Biochemist: The target is a coiled-coil protein from Entamoeba histolytica: MVGLSKADVRRTFKTYAMGKNVITVDDAYEMFRDMDDGFKKTIDEFKVDFEQFDENKDEVLDVEEVWKLYKHYYPDEEY

The starting nanobody, numbered sequentially along its chain, is: QVQLQESGGGLVQPGGSLRLSCAASGTISLEYLAGWYRQAPGKERELVASIIRDGRTLYAESVEGRFTISRDNVKNTLYLQMNSLKPEDTAMYYCRDVRSNSWGQGTQVTVSS

Co-folded model of the target and the binder:
Amino acid sequence: MVGLSKADVRRTFKTYAMGKNVITVDDAYEMFRDMDDGFKKTIDEFKVDFEQFDENKDEVLDVEEVWKLYKHYYPDEEY
Amino acid sequence: QVQLQESGGGLVQPGGSLRLSCAASGTISLEYLAGWYRQAPGKERELVASIIRDGRTLYAESVEGRFTISRDNVKNTLYLQMNSLKPEDTAMYYCRDVRSNSWGQGTQVTVSS
């Protein structure tokens, strides 16, 4: 039940970031779990993946980094 | 078989109020990430309000202070209380459940004198 557009991911990001421009690892974890019933990663596994996209290592991602993380989990031909 | 059903739209004068409801049925649960969207003629569909599992909410700036999203998980129903309505609030209003990627069919809200 995933297949969200970039626009959908951006809107979801805004909700979980409470309107801010960055999202914490904990809020991002809840976002991915809430978007997809089939999301089975543990918080520890998720943190490893999250950190791959956290370029400045400040433990937050902006919306474009979240989109890249989303595509990492849900690769498909059309975005 | 409609799994999200909006109701409560109608014609109202500026300054008036409406309460929208969205009933979910089947396997859809509105307890996770649910929201209200709207689309006016000639415009793109926009987020109006959303609510996440822990109860935190987000509102479009144009409706903040006037609209209130709420949810009853026992009834599996999402609500939008719309106060101080303006002509620019005129649109088709849609309920959405992100987890199932489901949309309702919409309920029309028209604010006109």
């Amino acid at each position: 039940m995933v297949g969200l557009s970039k626009a959908d991911v951006r809107r979801t990001f805004k909700t979980y970031a409470m309107g801010k421009n960055v999202i914490t690892v904990d809020d991002a974890y809840e976002m991915f779990r809430d978007m997809d019933d089939g999301f089975k990663k543990t918080i520890d596994e998720f943190k490893v993946d999250f950190e791959q996209f956290d370029e400045n290592k400040d433990e937050v991602l902006d919306v474009e980094e979240v989109w890249k993380l989303y595509k990492h989990y849900y690769p498909d031909e059309e975005y | 078989q409609v799994q999200l059903q909006e109701s409560g739209g109608g014609l109202v004068q500026p300054g008036g109020s409406l309460r929208l409801s969205c009933a979910a049925s089947g396997t859809i649960s509105l307890e996770y990430l649910a929201g209200w969207y709207r689309q006016a003629p000639g415009k793109e569909r926009e987020l109006v309000a959303s609510i996440i599992r822990d109860g935190r909410t987000l509102y479009a700036e144009s409706v903040e202070g006037r609209f209130t999203i709420s949810r009853d998980n026992v009834k599996n129903t999402l609500y939008l209380q719309m106060n101080s309505l303006k002509p620019e609030d005129t649109a088709m209003y849609y309920c959405r459940d992100v987890r199932s990627n489901s949309w309702g069919q919409g309920t029309q809200v028209t604010v006109s004198s």

Structural biologist: Every structure and outcome here is computed, with predicted interfaces standing in for measurements.

Biochemist: The first variant is p.Glu31Thr + p.Leu58Lys + p.Val98Ile + p.Ser100Thr. In the binder, Leu58 of CDR2 rests on target Lys14 and Thr15, and Val98 of CDR3 on target Leu4; Glu31 and Ser100 lack steady contacts. Is predicted binding worse than for the start, our template?

Structural biologist: Yes, far worse, with no reliable pose. Lysine beside target Lys14 may be repelled, but these swaps cannot be judged separately.

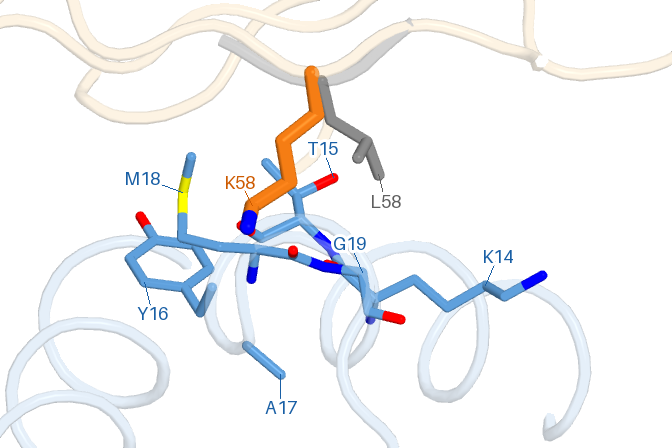
The p.Leu58Lys swap, overlaid on the earlier pose near target Lys14 and Thr15, with the old side chain gray, the new orange and target residues blue. Here and below, any dashes link polar atoms that lie close in one sampled model; a bond that most other predictions lack is treated as absent in the text.

Biochemist: Weaker or stronger with p.Leu58Phe, replacing that same leucine against Lys14 and Thr15?

Structural biologist: Neither: predicted binding is about the same, so the template stays. The ring keeps both contacts and reaches target Gly19, apparently fitting without adding much.

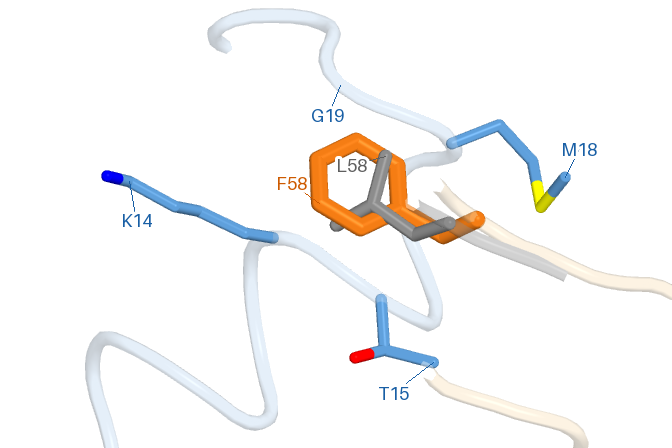
The p.Leu58Phe swap with target Lys14, Thr15 and Gly19.

Biochemist: Does p.Leu58Thr, at the same spot, make the binder stick better?

Structural biologist: No, predicted binding worsens, and the pose is uncertain. Threonine is probably too short and polar to cover the hydrocarbon parts of Lys14 and Thr15.

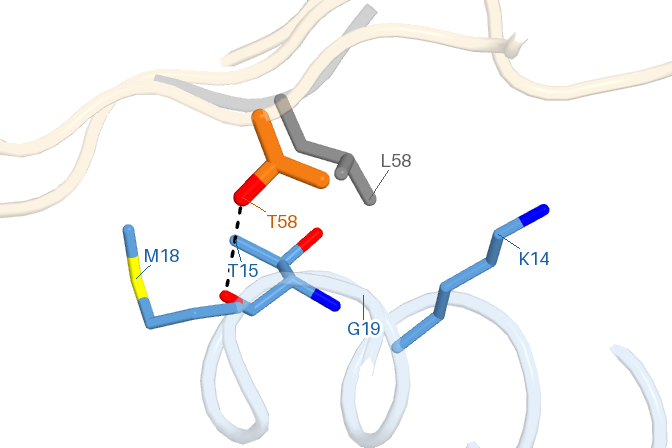
The p.Leu58Thr swap with target Lys14 and Thr15.

Biochemist: Ser50 in CDR2 hydrogen-bonds to target Thr15. Is the binder worse with p.Ser50Val?

Structural biologist: Yes, it is predicted to be worse, with no dependable pose. Valine lacks the hydroxyl for that bond, and its branch may crowd the site.

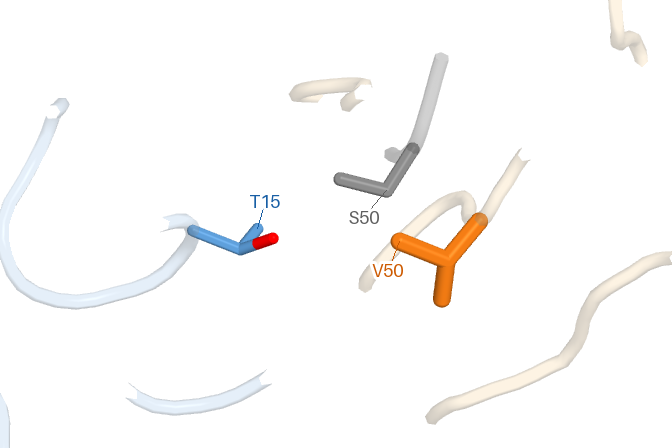
The p.Ser50Val swap with target Thr15.

Biochemist: Next is p.Thr57Val + p.Leu58Phe + p.Arg96Lys + p.Val98Ile. Thr57 grazes target Met18, Arg96 forms a salt bridge with target Asp8, and Leu58 and Val98 sit as before. Weaker or stronger?

Structural biologist: Stronger in the prediction, and this becomes the template. Phe58 covers target Lys14, Thr15, Met18 and Gly19, while Ile98 touches Leu4 and adds Met35. Lys96 keeps the bridge, and Val57 still only grazes Met18. Broader hydrophobic packing may explain it, but no single swap earns the credit, and Phe58 alone was neutral.

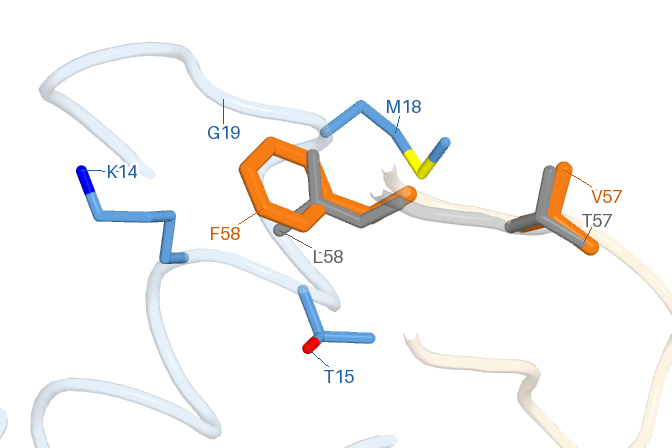
The p.Leu58Phe + p.Thr57Val swaps with target Lys14, Thr15, Met18 and Gly19.

Biochemist: With Phe58 covering that patch, does p.Phe58Trp improve binding?

Structural biologist: No, predicted binding is far worse, and no convincing pose emerges. The patch seems to accept leucine or phenylalanine but lack room for a double ring.

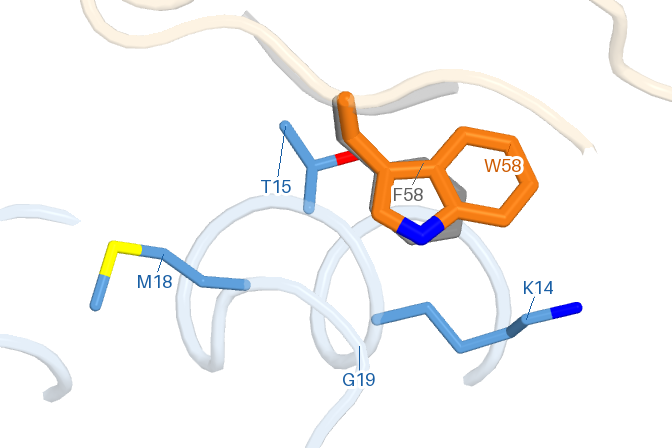
The p.Phe58Trp swap with target Lys14, Thr15, Met18 and Gly19.

Biochemist: Tyr32 in CDR1 only brushes target Tyr16 and Asp34. Does p.Tyr32Val bind worse than the template?

Structural biologist: No, it is predicted to bind better, and we carry it forward. Val32 settles against Asp34, and binder Arg53 no longer sits near the like charge of target Arg33. That relief may help, although binder Arg99 loses hydrogen bonds to the target backbone.

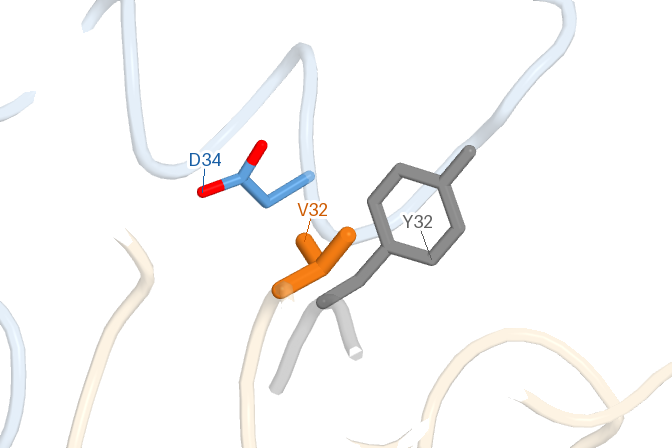
The p.Tyr32Val swap with target Asp34.

Biochemist: Ile98 lies against target Leu4 and Met35. Weaker or stronger with p.Ile98Tyr?

Structural biologist: Much weaker, by prediction. Tyrosine merely skims target Leu4, Arg11 and Thr12, and framework Leu47 loses its contact with Arg11. The ring probably cannot fit where a compact aliphatic side chain does.

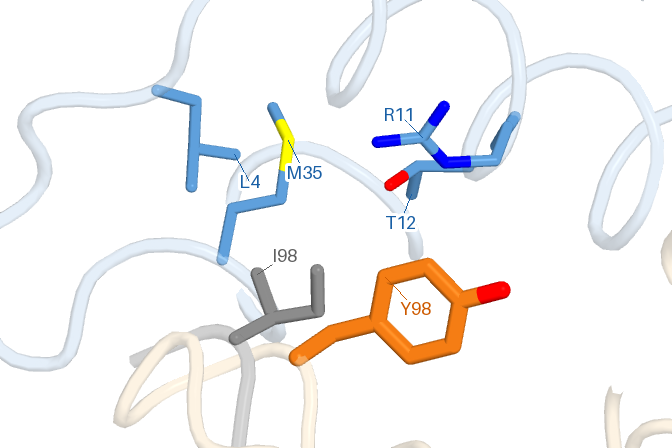
The p.Ile98Tyr swap with target Leu4, Arg11, Thr12 and Met35.

Biochemist: Now p.Ile52Thr + p.Val57Thr + p.Lys96Arg + p.Ser100Thr. Ile52 in CDR2 touches target Tyr16, Val57 grazes Met18, Lys96 pairs with Asp8, and Ser100 has no steady partner. Does it stick better?

Structural biologist: No, predicted binding worsens. Thr52 and Arg96 keep those contacts, while Thr57 and Thr100 have no steady ones. Binder Phe58 leaves Met18, and Ile98 leaves Leu4 and Met35. That lost packing may be the cost, though I cannot assign it to one swap.

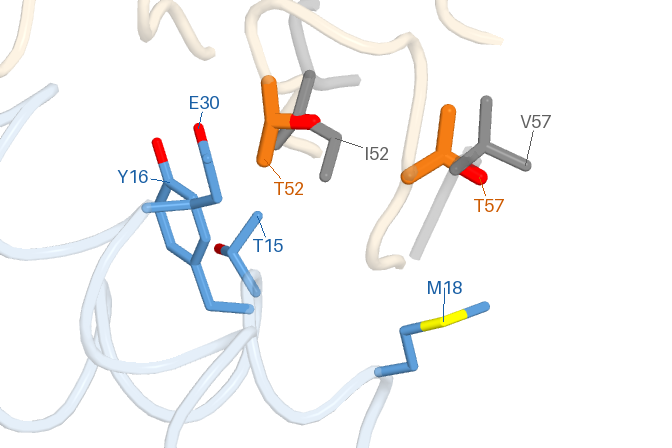
The p.Ile52Thr + p.Val57Thr swaps with target Tyr16 and Met18.

Biochemist: Arg99 in CDR3 lies along target Asp34, Met35 and Asp37, forming a salt bridge with Asp37. Is p.Arg99Asn worse?

Structural biologist: Yes, the prediction is worse. Asn99 makes no lasting contact, presumably lacking both the reach and the charge for this acidic stretch.

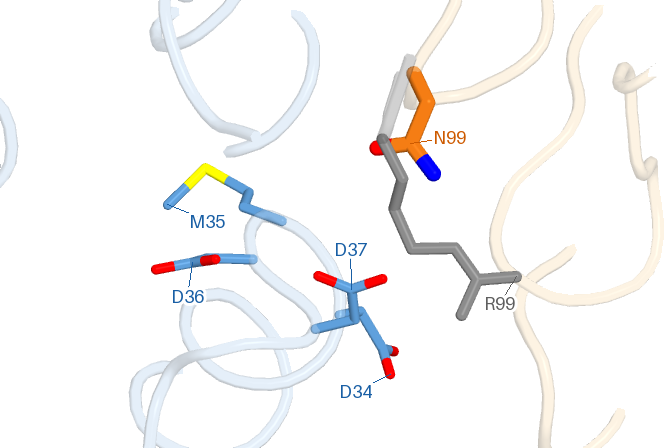
The p.Arg99Asn swap with target Asp34, Met35 and Asp37.

Biochemist: Back to Ile98, against Leu4 and Met35: weaker or stronger with p.Ile98Glu?

Structural biologist: Predicted weaker. Glutamate loses both contacts and only brushes target Arg11. A charge likely suits these hydrophobic neighbors poorly.

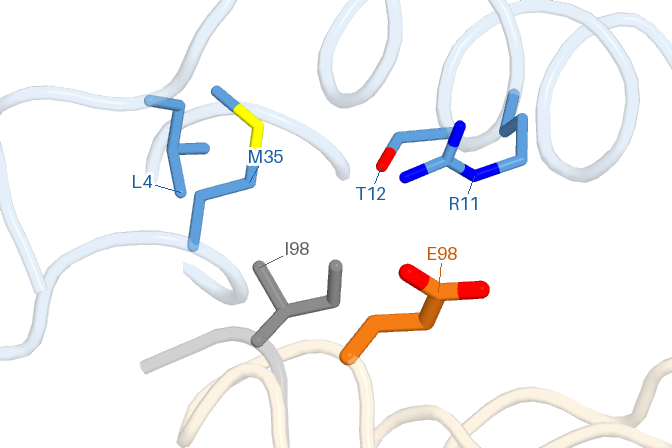
The p.Ile98Glu swap with target Leu4, Arg11 and Met35.

Biochemist: Arg56 in CDR2 rests on target Met18 and forms salt bridges with Asp27 and Glu30. Does p.Arg56Met improve binding?

Structural biologist: No, modelled binding is worse. Methionine keeps the Met18 contact but cannot pair with the acids, suggesting that the charge matters.

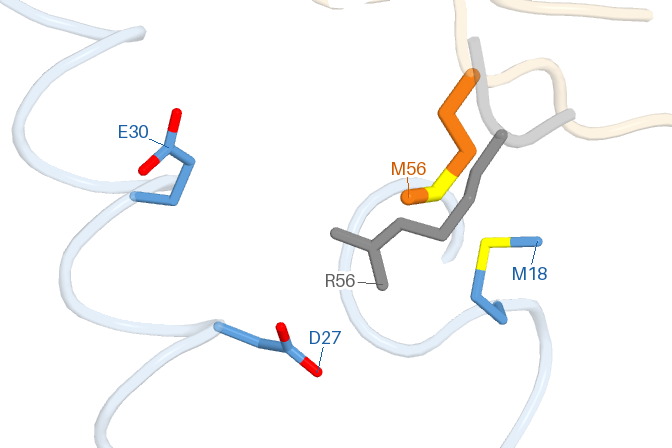
The p.Arg56Met swap with target Met18, Asp27 and Glu30.

Biochemist: Leu33 in CDR1 leans on target Tyr16. Is the binder worse with p.Leu33Gly?

Structural biologist: No, it is predicted to be far better and becomes the template. Glycine has no steady contact itself, but binder Ile98 now meets Tyr16, Ile52 reaches Met18, and Leu47 moves from Arg11 to Lys14. Removing the side chain may let the surfaces seat more closely, even though Lys96 loses its bridge to Asp8.

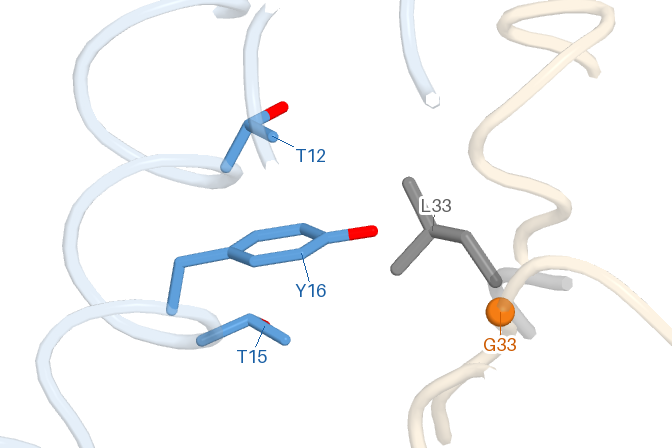
The p.Leu33Gly swap with target Thr12, Thr15 and Tyr16.

Biochemist: Consider p.Ser50Gly + p.Ile52Leu + p.Ile98Val + p.Arg99Lys. On the target, Ser50 bonds to Thr15, Ile52 touches Tyr16 and Met18, and Ile98 touches Tyr16 and Met35. Arg99 bridges to Asp37 and bonds to the backbone of Arg33 and Asp34. Weaker or stronger?

Structural biologist: Far weaker, as computed. Gly50 loses Thr15, which Leu52 now touches, and Val98 trades Tyr16 for Thr12 and Asp34. Lys99 keeps the salt bridge but loses the Arg33 bond. Missing hydrogen bonds could contribute, but no swap is isolated.

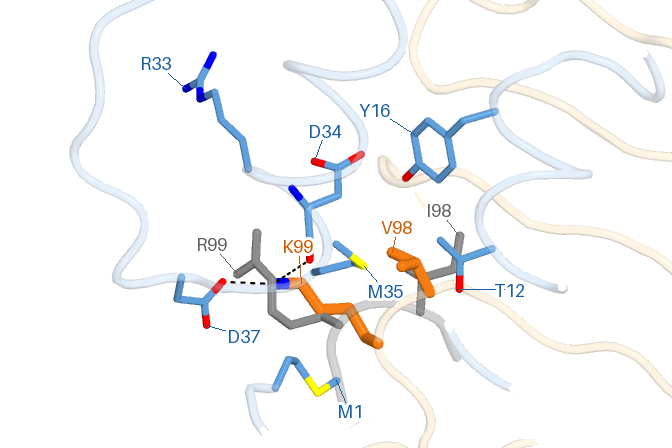
The p.Ile98Val + p.Arg99Lys swaps with target Tyr16, Arg33, Asp34, Met35 and Asp37.

Biochemist: Does p.Arg99Trp, replacing the arginine that holds Asp37 and that backbone, make it stick better?

Structural biologist: No, predicted binding is far worse, without a trustworthy pose. A bulky, neutral ring presumably cannot reproduce arginine's salt bridge and spread of hydrogen bonds.

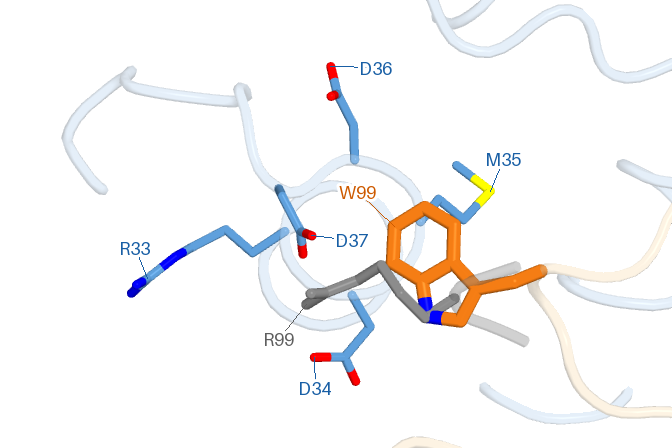
The p.Arg99Trp swap with target Arg33, Asp34 and Asp37.

Biochemist: Ile52 sits on target Tyr16 and Met18. Is p.Ile52Met worse?

Structural biologist: Yes, in the prediction. Met52 keeps both and adds Thr15, but binder Arg56 loses Met18 and Phe58 loses Lys14. The longer chain may disturb its neighbors.

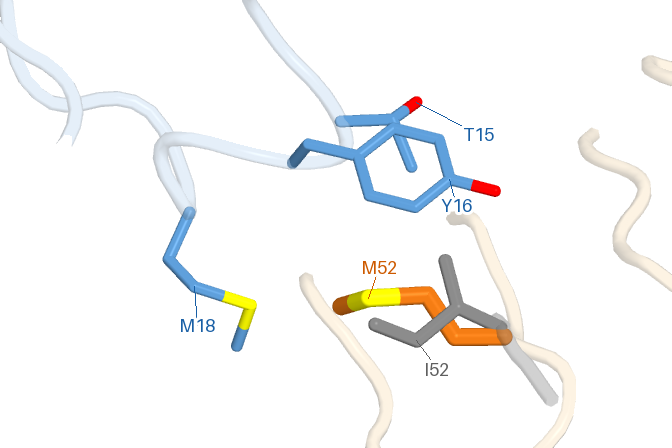
The p.Ile52Met swap with target Thr15, Tyr16 and Met18.

Biochemist: Which design is best overall?

Structural biologist: The template carrying p.Tyr32Val + p.Leu33Gly + p.Thr57Val + p.Leu58Phe + p.Arg96Lys + p.Val98Ile. It has a confident modelled interface and far better predicted binding than the start: QVQLQESGGGLVQPGGSLRLSCAASGTISLEVGAGWYRQAPGKERELVASIIRDGRVFYAESVEGRFTISRDNVKNTLYLQMNSLKPEDTAMYYCKDIRSNSWGQGTQVTVSS

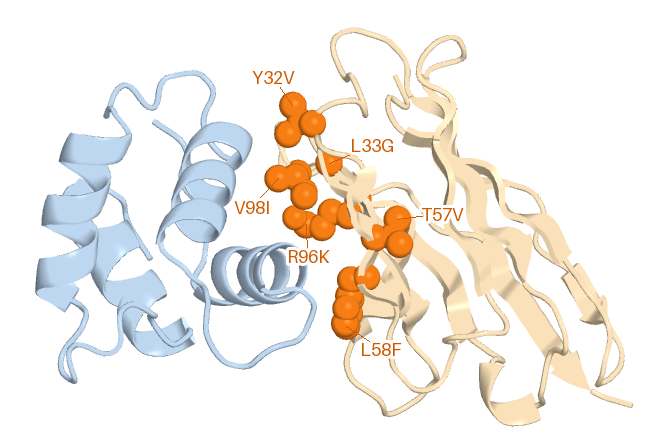
The final complex, target pale blue and binder pale orange, with side chains that differ from the start as orange spheres.

Biochemist: What does this target want from a binder?

Structural biologist: The predictions favor well-fitted hydrophobic side chains: Ile52 on target Tyr16 and Met18, Ile98 on Tyr16 and Met35, and Phe58 on Lys14, Met18 and Gly19, a position where leucine also served. They favor arginines facing target acids, with Arg56 at Asp27 and Arg99 at Asp37; Arg53 also pairs with Asp34, though it was never varied. Ser50 offers a small hydroxyl to target Thr15, and CDR1 does better with the small Val32 and Gly33.

They disfavor tryptophan or threonine at binder position 58, tyrosine or glutamate at 98, valine at 50, methionine at 52, and giving up the positive charge at 56 or 99.